# Fitting a Small Helical Binder to a HIT Family Protein

How do you cover a patch of exposed hydrocarbon while satisfying the charges and backbone groups around it? That is the problem posed by this site on a HIT family protein from Xanthomonadales. Every structure and outcome here is computed, and none comes from an assay.

Our target: MSEFELDPRLAGDSVALADIGAIHVRAMVNAPWPWLVLIPCHPEAVELFDLPAALSAELWSLAYALGPILKREFGADKLNYGALGNVVSQLHLHVIARQVGDPGWPSPVWGRNEPELTPESAADRLLRLQHCLRLL

Our starting minibinder, 67 residues long: SNLGFTFNEIKNYILELLVQGKLDDVTEDDIFDELVENMGVSEDQQAEVRELVKAFLKLLREKQEAQ

Predicted structure:
């Protein structure tokens, strides 16, 4: 039985999409960039090295499989991968699709105050990200 | 607005219903009741929350009909 509990701040900032094996996948739907967060469901994990080797491999295999799908479906010029954790320390891997000229290009998305998507655009974004997961 | 939780949390709850395919299975009142009972909406916030739920659900249903 896992004692994993999702951090309330991650839950509040995102929308749940799926559980793929032991990886919980969420979308940051209000931001202007297509943005998934991959969360390994391992209790008290903060750093990548807190994960058992098999779960670490599962996390990176999912990120590896999602990359080309996101790049194709969103017409991205680049993917950004990151695990920071300075605000929310619970381990979560960001996977973000970027285009030349998108809001804030070429800076990373962290700390930016960019306009949020309209509710309609957020709904469209969410359904497209869900579609990407179904293409796995 | 002086809500017990952010406007984005209300939007995200309703968007989760969309992802789950449950929008047609719930009413405005069902959503409102869940927010009041389980997500910290106080009595003095209820009118504002009801209007937010109504507006967002209308938007999503109009979008579905245009499909």
């Amino acid at each position: 039985m896992s004692e994993f509990e999702l951090d309330p701040r991650l839950a509040g900032d995102s929308v749940a999409l799926a559980d793929i094996g032991a990886i919980h996948v969420r979308a940051m739907v209000n931001a202007p960039w297509p943005w998934l967060v991959l969360i390994p469901c391992h209790p008290e994990a903060v750093e990548l090295f807190d994960l058992p080797a098999a779960l670490s491999a599962e996390l990176w295999s999912l990120a590896y499989a999602l990359g080309p799908i996101l790049k194709r479906e969103f017409g991205a010029d680049k993917l950004n991968y990151g695990a920071l954790g300075n605000v929310v320390s619970q381990l979560h891997l960001h996977v973000i699709a970027r285009q030349v000229g998108d809001p804030g290009w070429p800076s990373p998305v962290w700390g930016r105050n960019e306009p949020e998507l309209t509710p309609e655009s957020a709904a469209d974004r969410l359904l497209r990200l869900q579609h990407c997961l179904r293409l796995l | 607005s002086n809500l017990g939780f952010t406007f984005n949390e209300i939007k995200n709850y309703i968007l989760e219903l969309l992802v789950q395919g449950k929008l047609d299975d719930v009413t405005e009142d069902d959503i409102f009741d869940e927010l009041v009972e389980n997500m910290g909406v106080s009595e003095d916030q209820q009118a504002e929350v009801r209007e937010l739920v109504k507006a967002f659900l209308k938007l999503l249903r109009e979008k579905q009909e245009a499909q």

The binder's first helix lays Leu15, Leu18 and Val19 across a strand and a helix of the target, while its third helix meets the target from Pro119 to Asp124. We mutate only the binder, and compare each design with the best so far, which I call the reference.

## Where both helices meet the target

Introducing E9P and V19I increases predicted affinity. Binder position 9 gives up its steady contact with target Gly12. The larger Ile19 stays against target Leu17 and Leu126, and trades a backbone hydrogen bond to target Gln130 for packing. Fuller packing may help, but we cannot separate the two mutations. Both enter the reference.

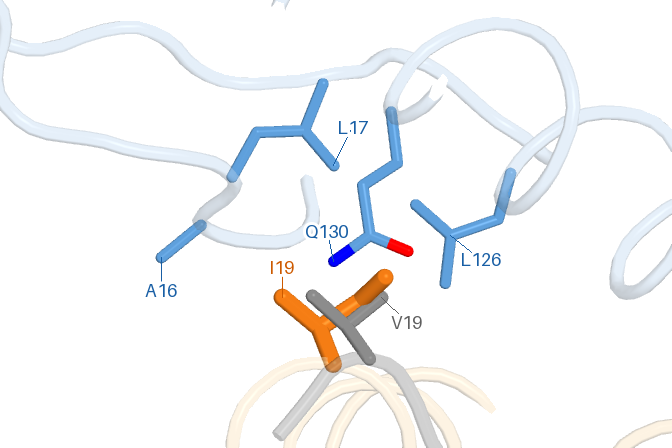
V19I, with the old side chain gray, the new one orange, and target Ala16, Leu17, Leu126 and Gln130 blue. Dashes in these pictures mark polar contacts in a single prediction; a bond that most other predictions lack is treated as absent in the text.

Under P9E and L15K, modelled affinity goes down sharply. No reliable pose emerges, so we have no new contacts to read. P9E merely restores the starting residue, so I suspect L15K, which puts a charge where leucine lay against target Val15, Ala123 and Leu126.

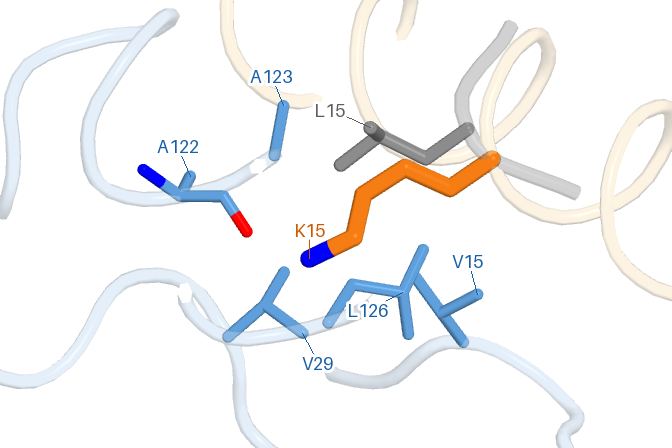
L15K laid onto the earlier pose, near target Val15, Ala123 and Leu126.

Against the target, K63R makes for a worse predicted binder. On our third helix, lysine forms salt bridges with target Glu120 and Asp124, while arginine keeps only the latter. The charge is the same, so side-chain shape probably matters.

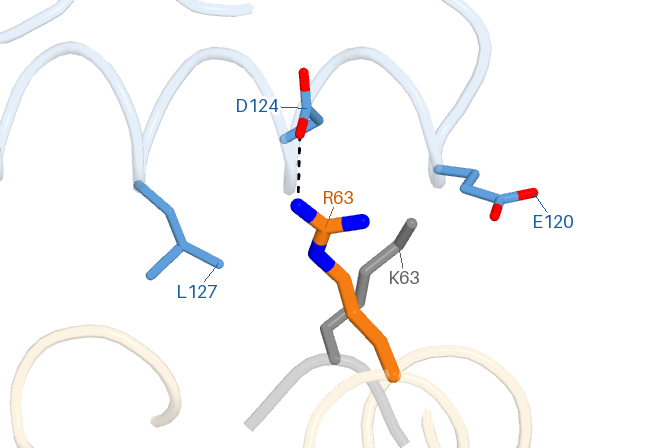
K63R beside target Glu120, Asp124 and Leu127.

Versus the reference, L18F is predicted to bind better, and we carry it forward. Both side chains rest on target Leu127, but the ring plausibly covers more of it. Next door, binder Ile19 now reaches that leucine too and regains its backbone hydrogen bond to target Gln130.

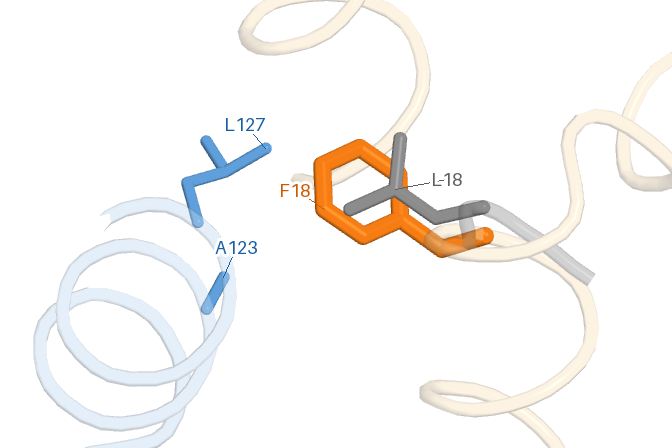
L18F beside target Ala123 and Leu127.

## The polar edge and its neighbours

N8R renders the binder neither more nor less potent in the prediction. Asparagine hydrogen-bonds to target Glu116, whereas arginine forms salt bridges with both that residue and target Asp13. Perhaps the cost of pulling these charges from water offsets their attraction. We keep asparagine.

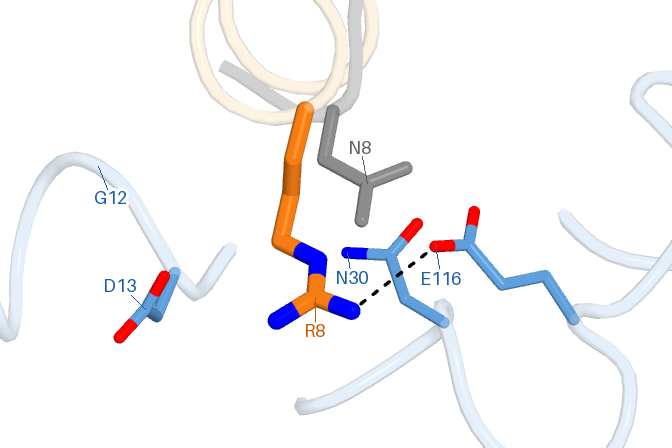
N8R among target Gly12, Asp13, Asn30 and Glu116.

N12T with L15N seems to hurt predicted binding badly, and the binder cannot be placed with confidence. In the reference, our Asn12 hydrogen-bonds to target Gly12 and Asn30, and our Leu15 touches target Ala123 and Leu126. Once again, a polar replacement for that leucine accompanies a large loss.

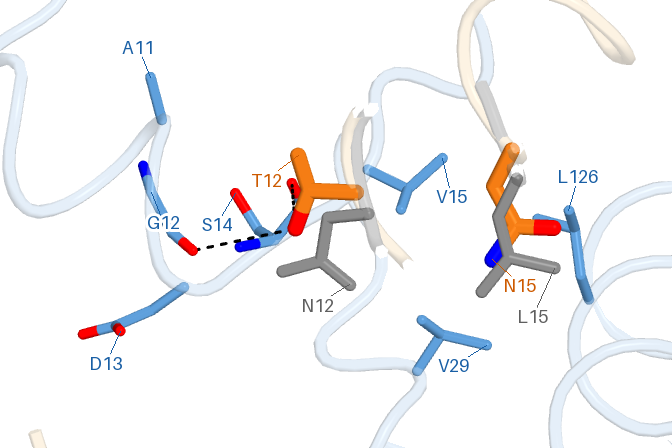
N12T and L15N near target Gly12, Val15, Val29 and Leu126.

Introducing N12T with L59N decreases computed affinity. Threonine keeps the hydrogen bond to the target's Gly12 backbone but loses the one to Asn30, and binder position 59 moves from target Glu120 to Pro119. This milder loss suggests that L15N contributes much of the previous one.

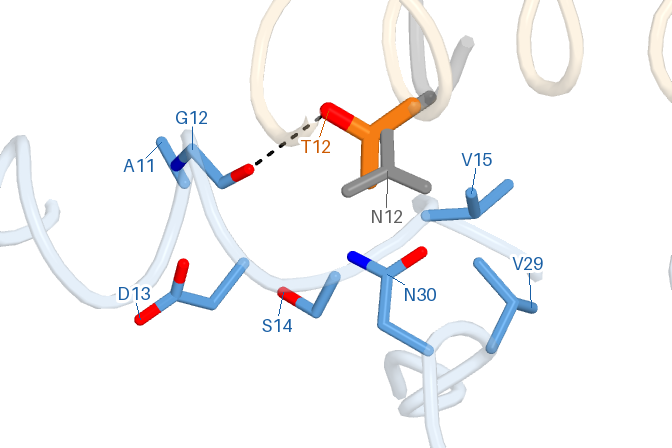
N12T beside target Gly12, Ser14, Val15 and Asn30.

## Around the target's helix

Under I14M and L59I, expected affinity holds steady. Binder position 14 makes no lasting target contact either way. Our Ile59 adds target Pro119 to the Glu120 contact, but our Glu16 loses its hydrogen bond to the target backbone, which may offset that. Neither mutation is kept.

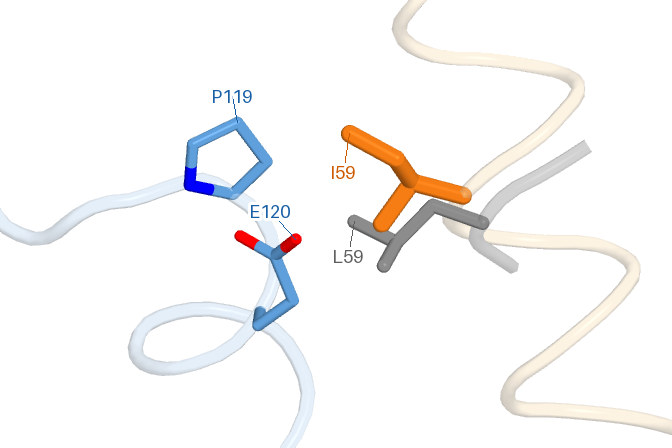
L59I beside target Pro119 and Glu120.

K11Q makes for an essentially unchanged binder in the model. Lysine's hydrogen bond to target Asn30 and salt bridge to Glu116 give way to glutamine resting on target Pro119. Either those polar contacts are worth little, or the packing compensates. The reference stands.

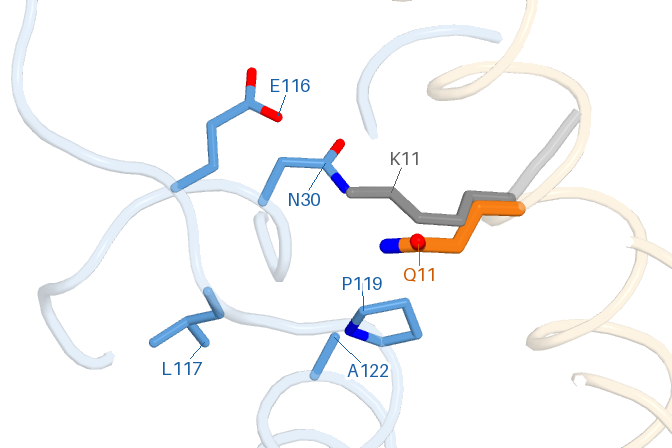
K11Q near target Asn30, Glu116 and Pro119.

Versus the reference, N12Y with I19K is predicted to bind far worse, and the pose is different. Tyrosine leaves asparagine's partners for target Ala122, Ala123 and Leu126, while lysine loses all of isoleucine's packing. Bulk in a polar niche and charge on a greasy patch are both plausible causes.

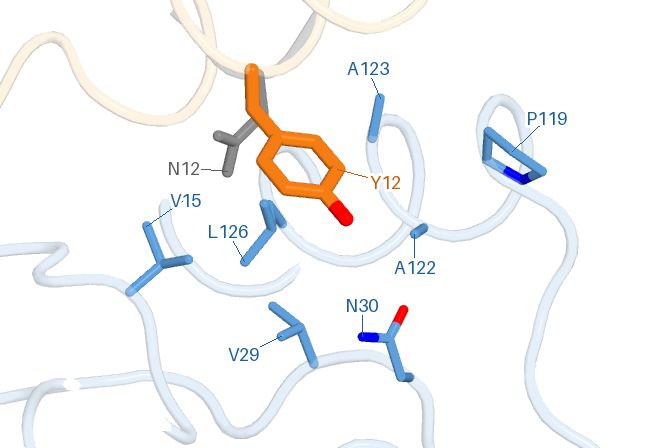
N12Y, with the old binder laid onto the new pose, near target Ala122, Ala123 and Leu126.

L59N alone leaves predicted potency about the same, and is not kept. Leucine's contact with target Glu120 becomes a faint brush against Pro119. Recall that this mutation fares worse alongside N12T: that points to the threonine, at least in that pairing.

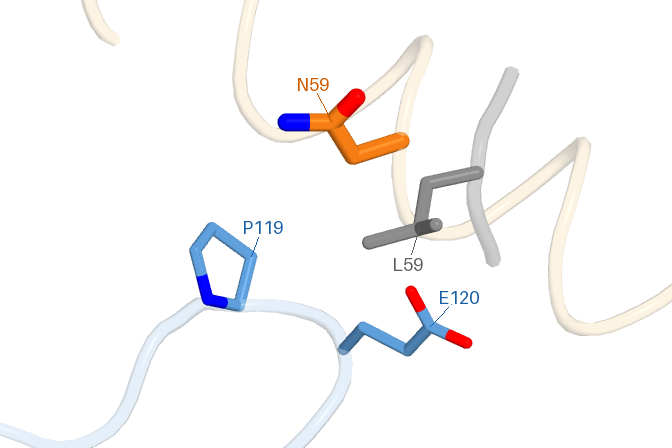
L59N beside target Pro119 and Glu120.

K63N seems to hurt modelled binding. The short, neutral asparagine loses the salt bridges to target Glu120 and Asp124 and only grazes Ala123 and Leu127. Taken with K63R, this suggests that both lysine's charge and its slender reach count.

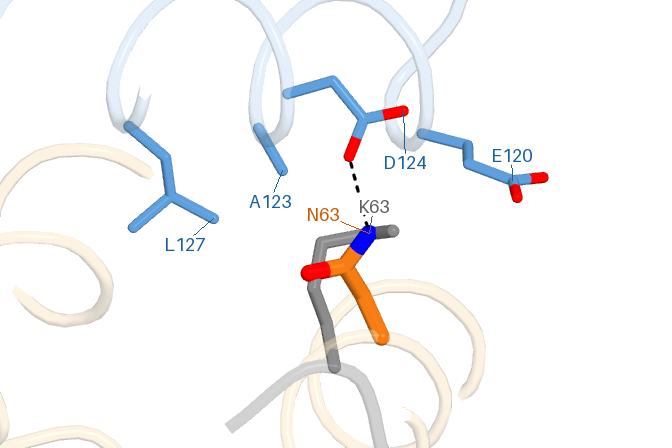
K63N near target Glu120, Ala123, Asp124 and Leu127.

## The strand and the flanking loops

Introducing Q20H leaves predicted affinity about unchanged. Glutamine hardly reaches target Ala16, whereas histidine hydrogen-bonds to its backbone and leans on target Leu17. Those added contacts bring no evident benefit, so glutamine stays.

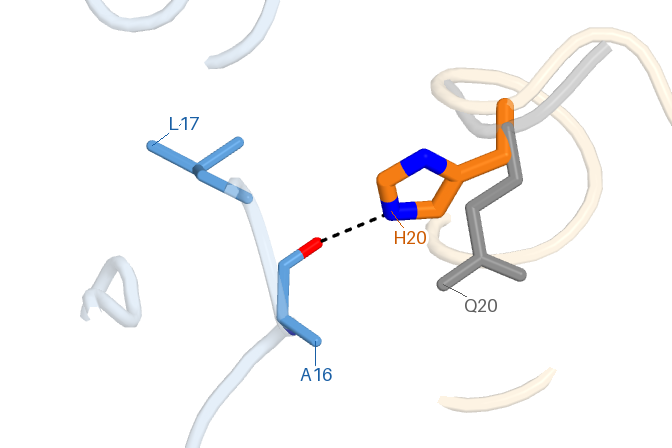
Q20H beside target Ala16 and Leu17.

Under K11L and E16T, computed affinity goes down and the pose shifts. Leucine swaps lysine's polar contacts for target Pro119, much as the tolerated glutamine does. I therefore suspect E16T, which loses a salt bridge to target Arg26 and a hydrogen bond to the target's Ala16 backbone.

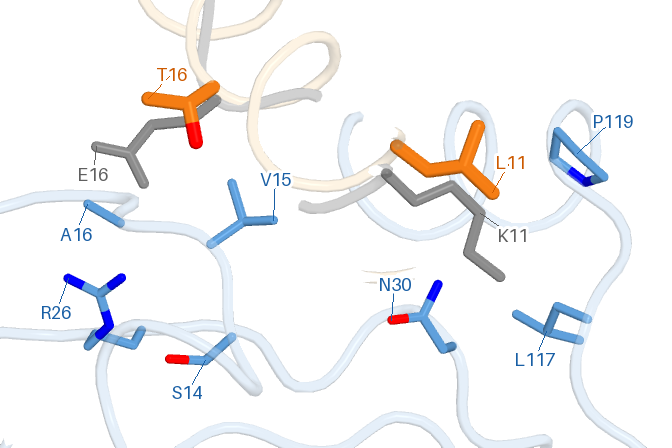
E16T and K11L near target Val15, Ala16, Arg26, Asn30 and Pro119.

P9A with K11A makes for a worse predicted binder. Binder position 9 skims target Gly12 either way. Our Ala11 loses target Asn30 and Glu116 and, unlike glutamine, gains nothing in return. That may explain it, though removing proline could also alter the backbone.

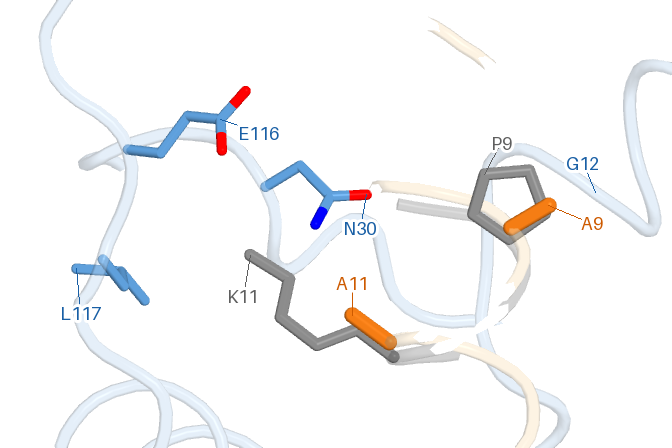
K11A and P9A near target Gly12, Asn30, Glu116 and Leu117.

Versus the reference, N8R with L59I is predicted to bind better, and both are carried forward. Arginine again replaces a hydrogen bond with salt bridges to target Asp13 and Glu116, and isoleucine again adds target Pro119. Neither helps in its earlier design, so small gains may be adding up, but the contacts do not settle it.

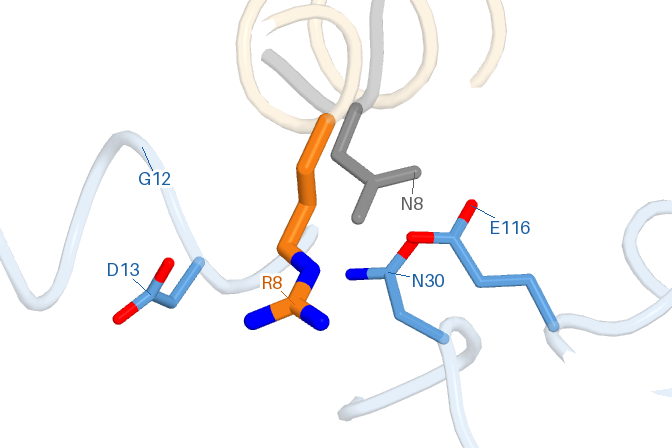
N8R among target Gly12, Asp13, Asn30 and Glu116.

R8Y with Q20Y renders the binder far less potent in the prediction. Our Tyr8 touches target Asn30 and Glu116 but cannot form salt bridges. Our Tyr20 gains a hydrogen bond to the target's Leu17 backbone, while neighbouring Ile19 loses that leucine and its bond to target Gln130. Since neutral asparagine is tolerated at position 8, I suspect bulk as well as lost charge.

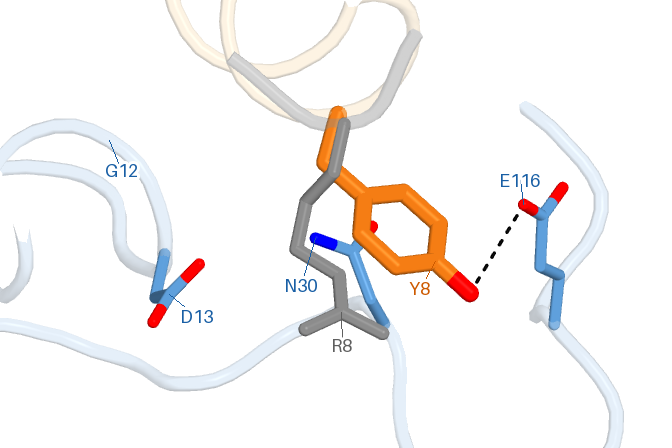
R8Y among target Gly12, Asp13, Asn30 and Glu116.

## The whole interface

The best design carries N8R, E9P, L18F, V19I and L59I. It is predicted to bind far better than the start, with a confidently modelled interface.

Its sequence: SNLGFTFRPIKNYILELFIQGKLDDVTEDDIFDELVENMGVSEDQQAEVRELVKAFLKILREKQEAQ

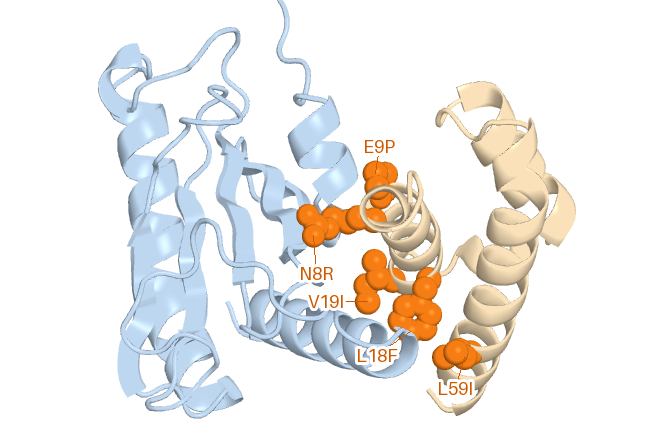
The final complex, with the target pale blue, the binder pale orange, and side chains that differ from the start as orange spheres.

So what does this target want? The predictions favor a hydrophobic stripe on the binder's first helix, with Leu15, an aromatic Phe18 and a branched Ile19 covering the surface around target Leu126 and Leu127. Beside it, they favor the binder's Asn12 for bonding to the target's Gly12 backbone, and an acidic Glu16 facing target Arg26.

At the edges, they favor lysine at binder position 63 against target Asp124, and arginine at 8 when paired with isoleucine at 59. Position 11 accepts lysine or glutamine, both long and polar. They argue against replacing our Lys63 and, with the caution that paired mutations demand, against polar residues at 15, charge at 19, short side chains at 11 or 16, threonine at 12, and tyrosine at 8, 12 or 20.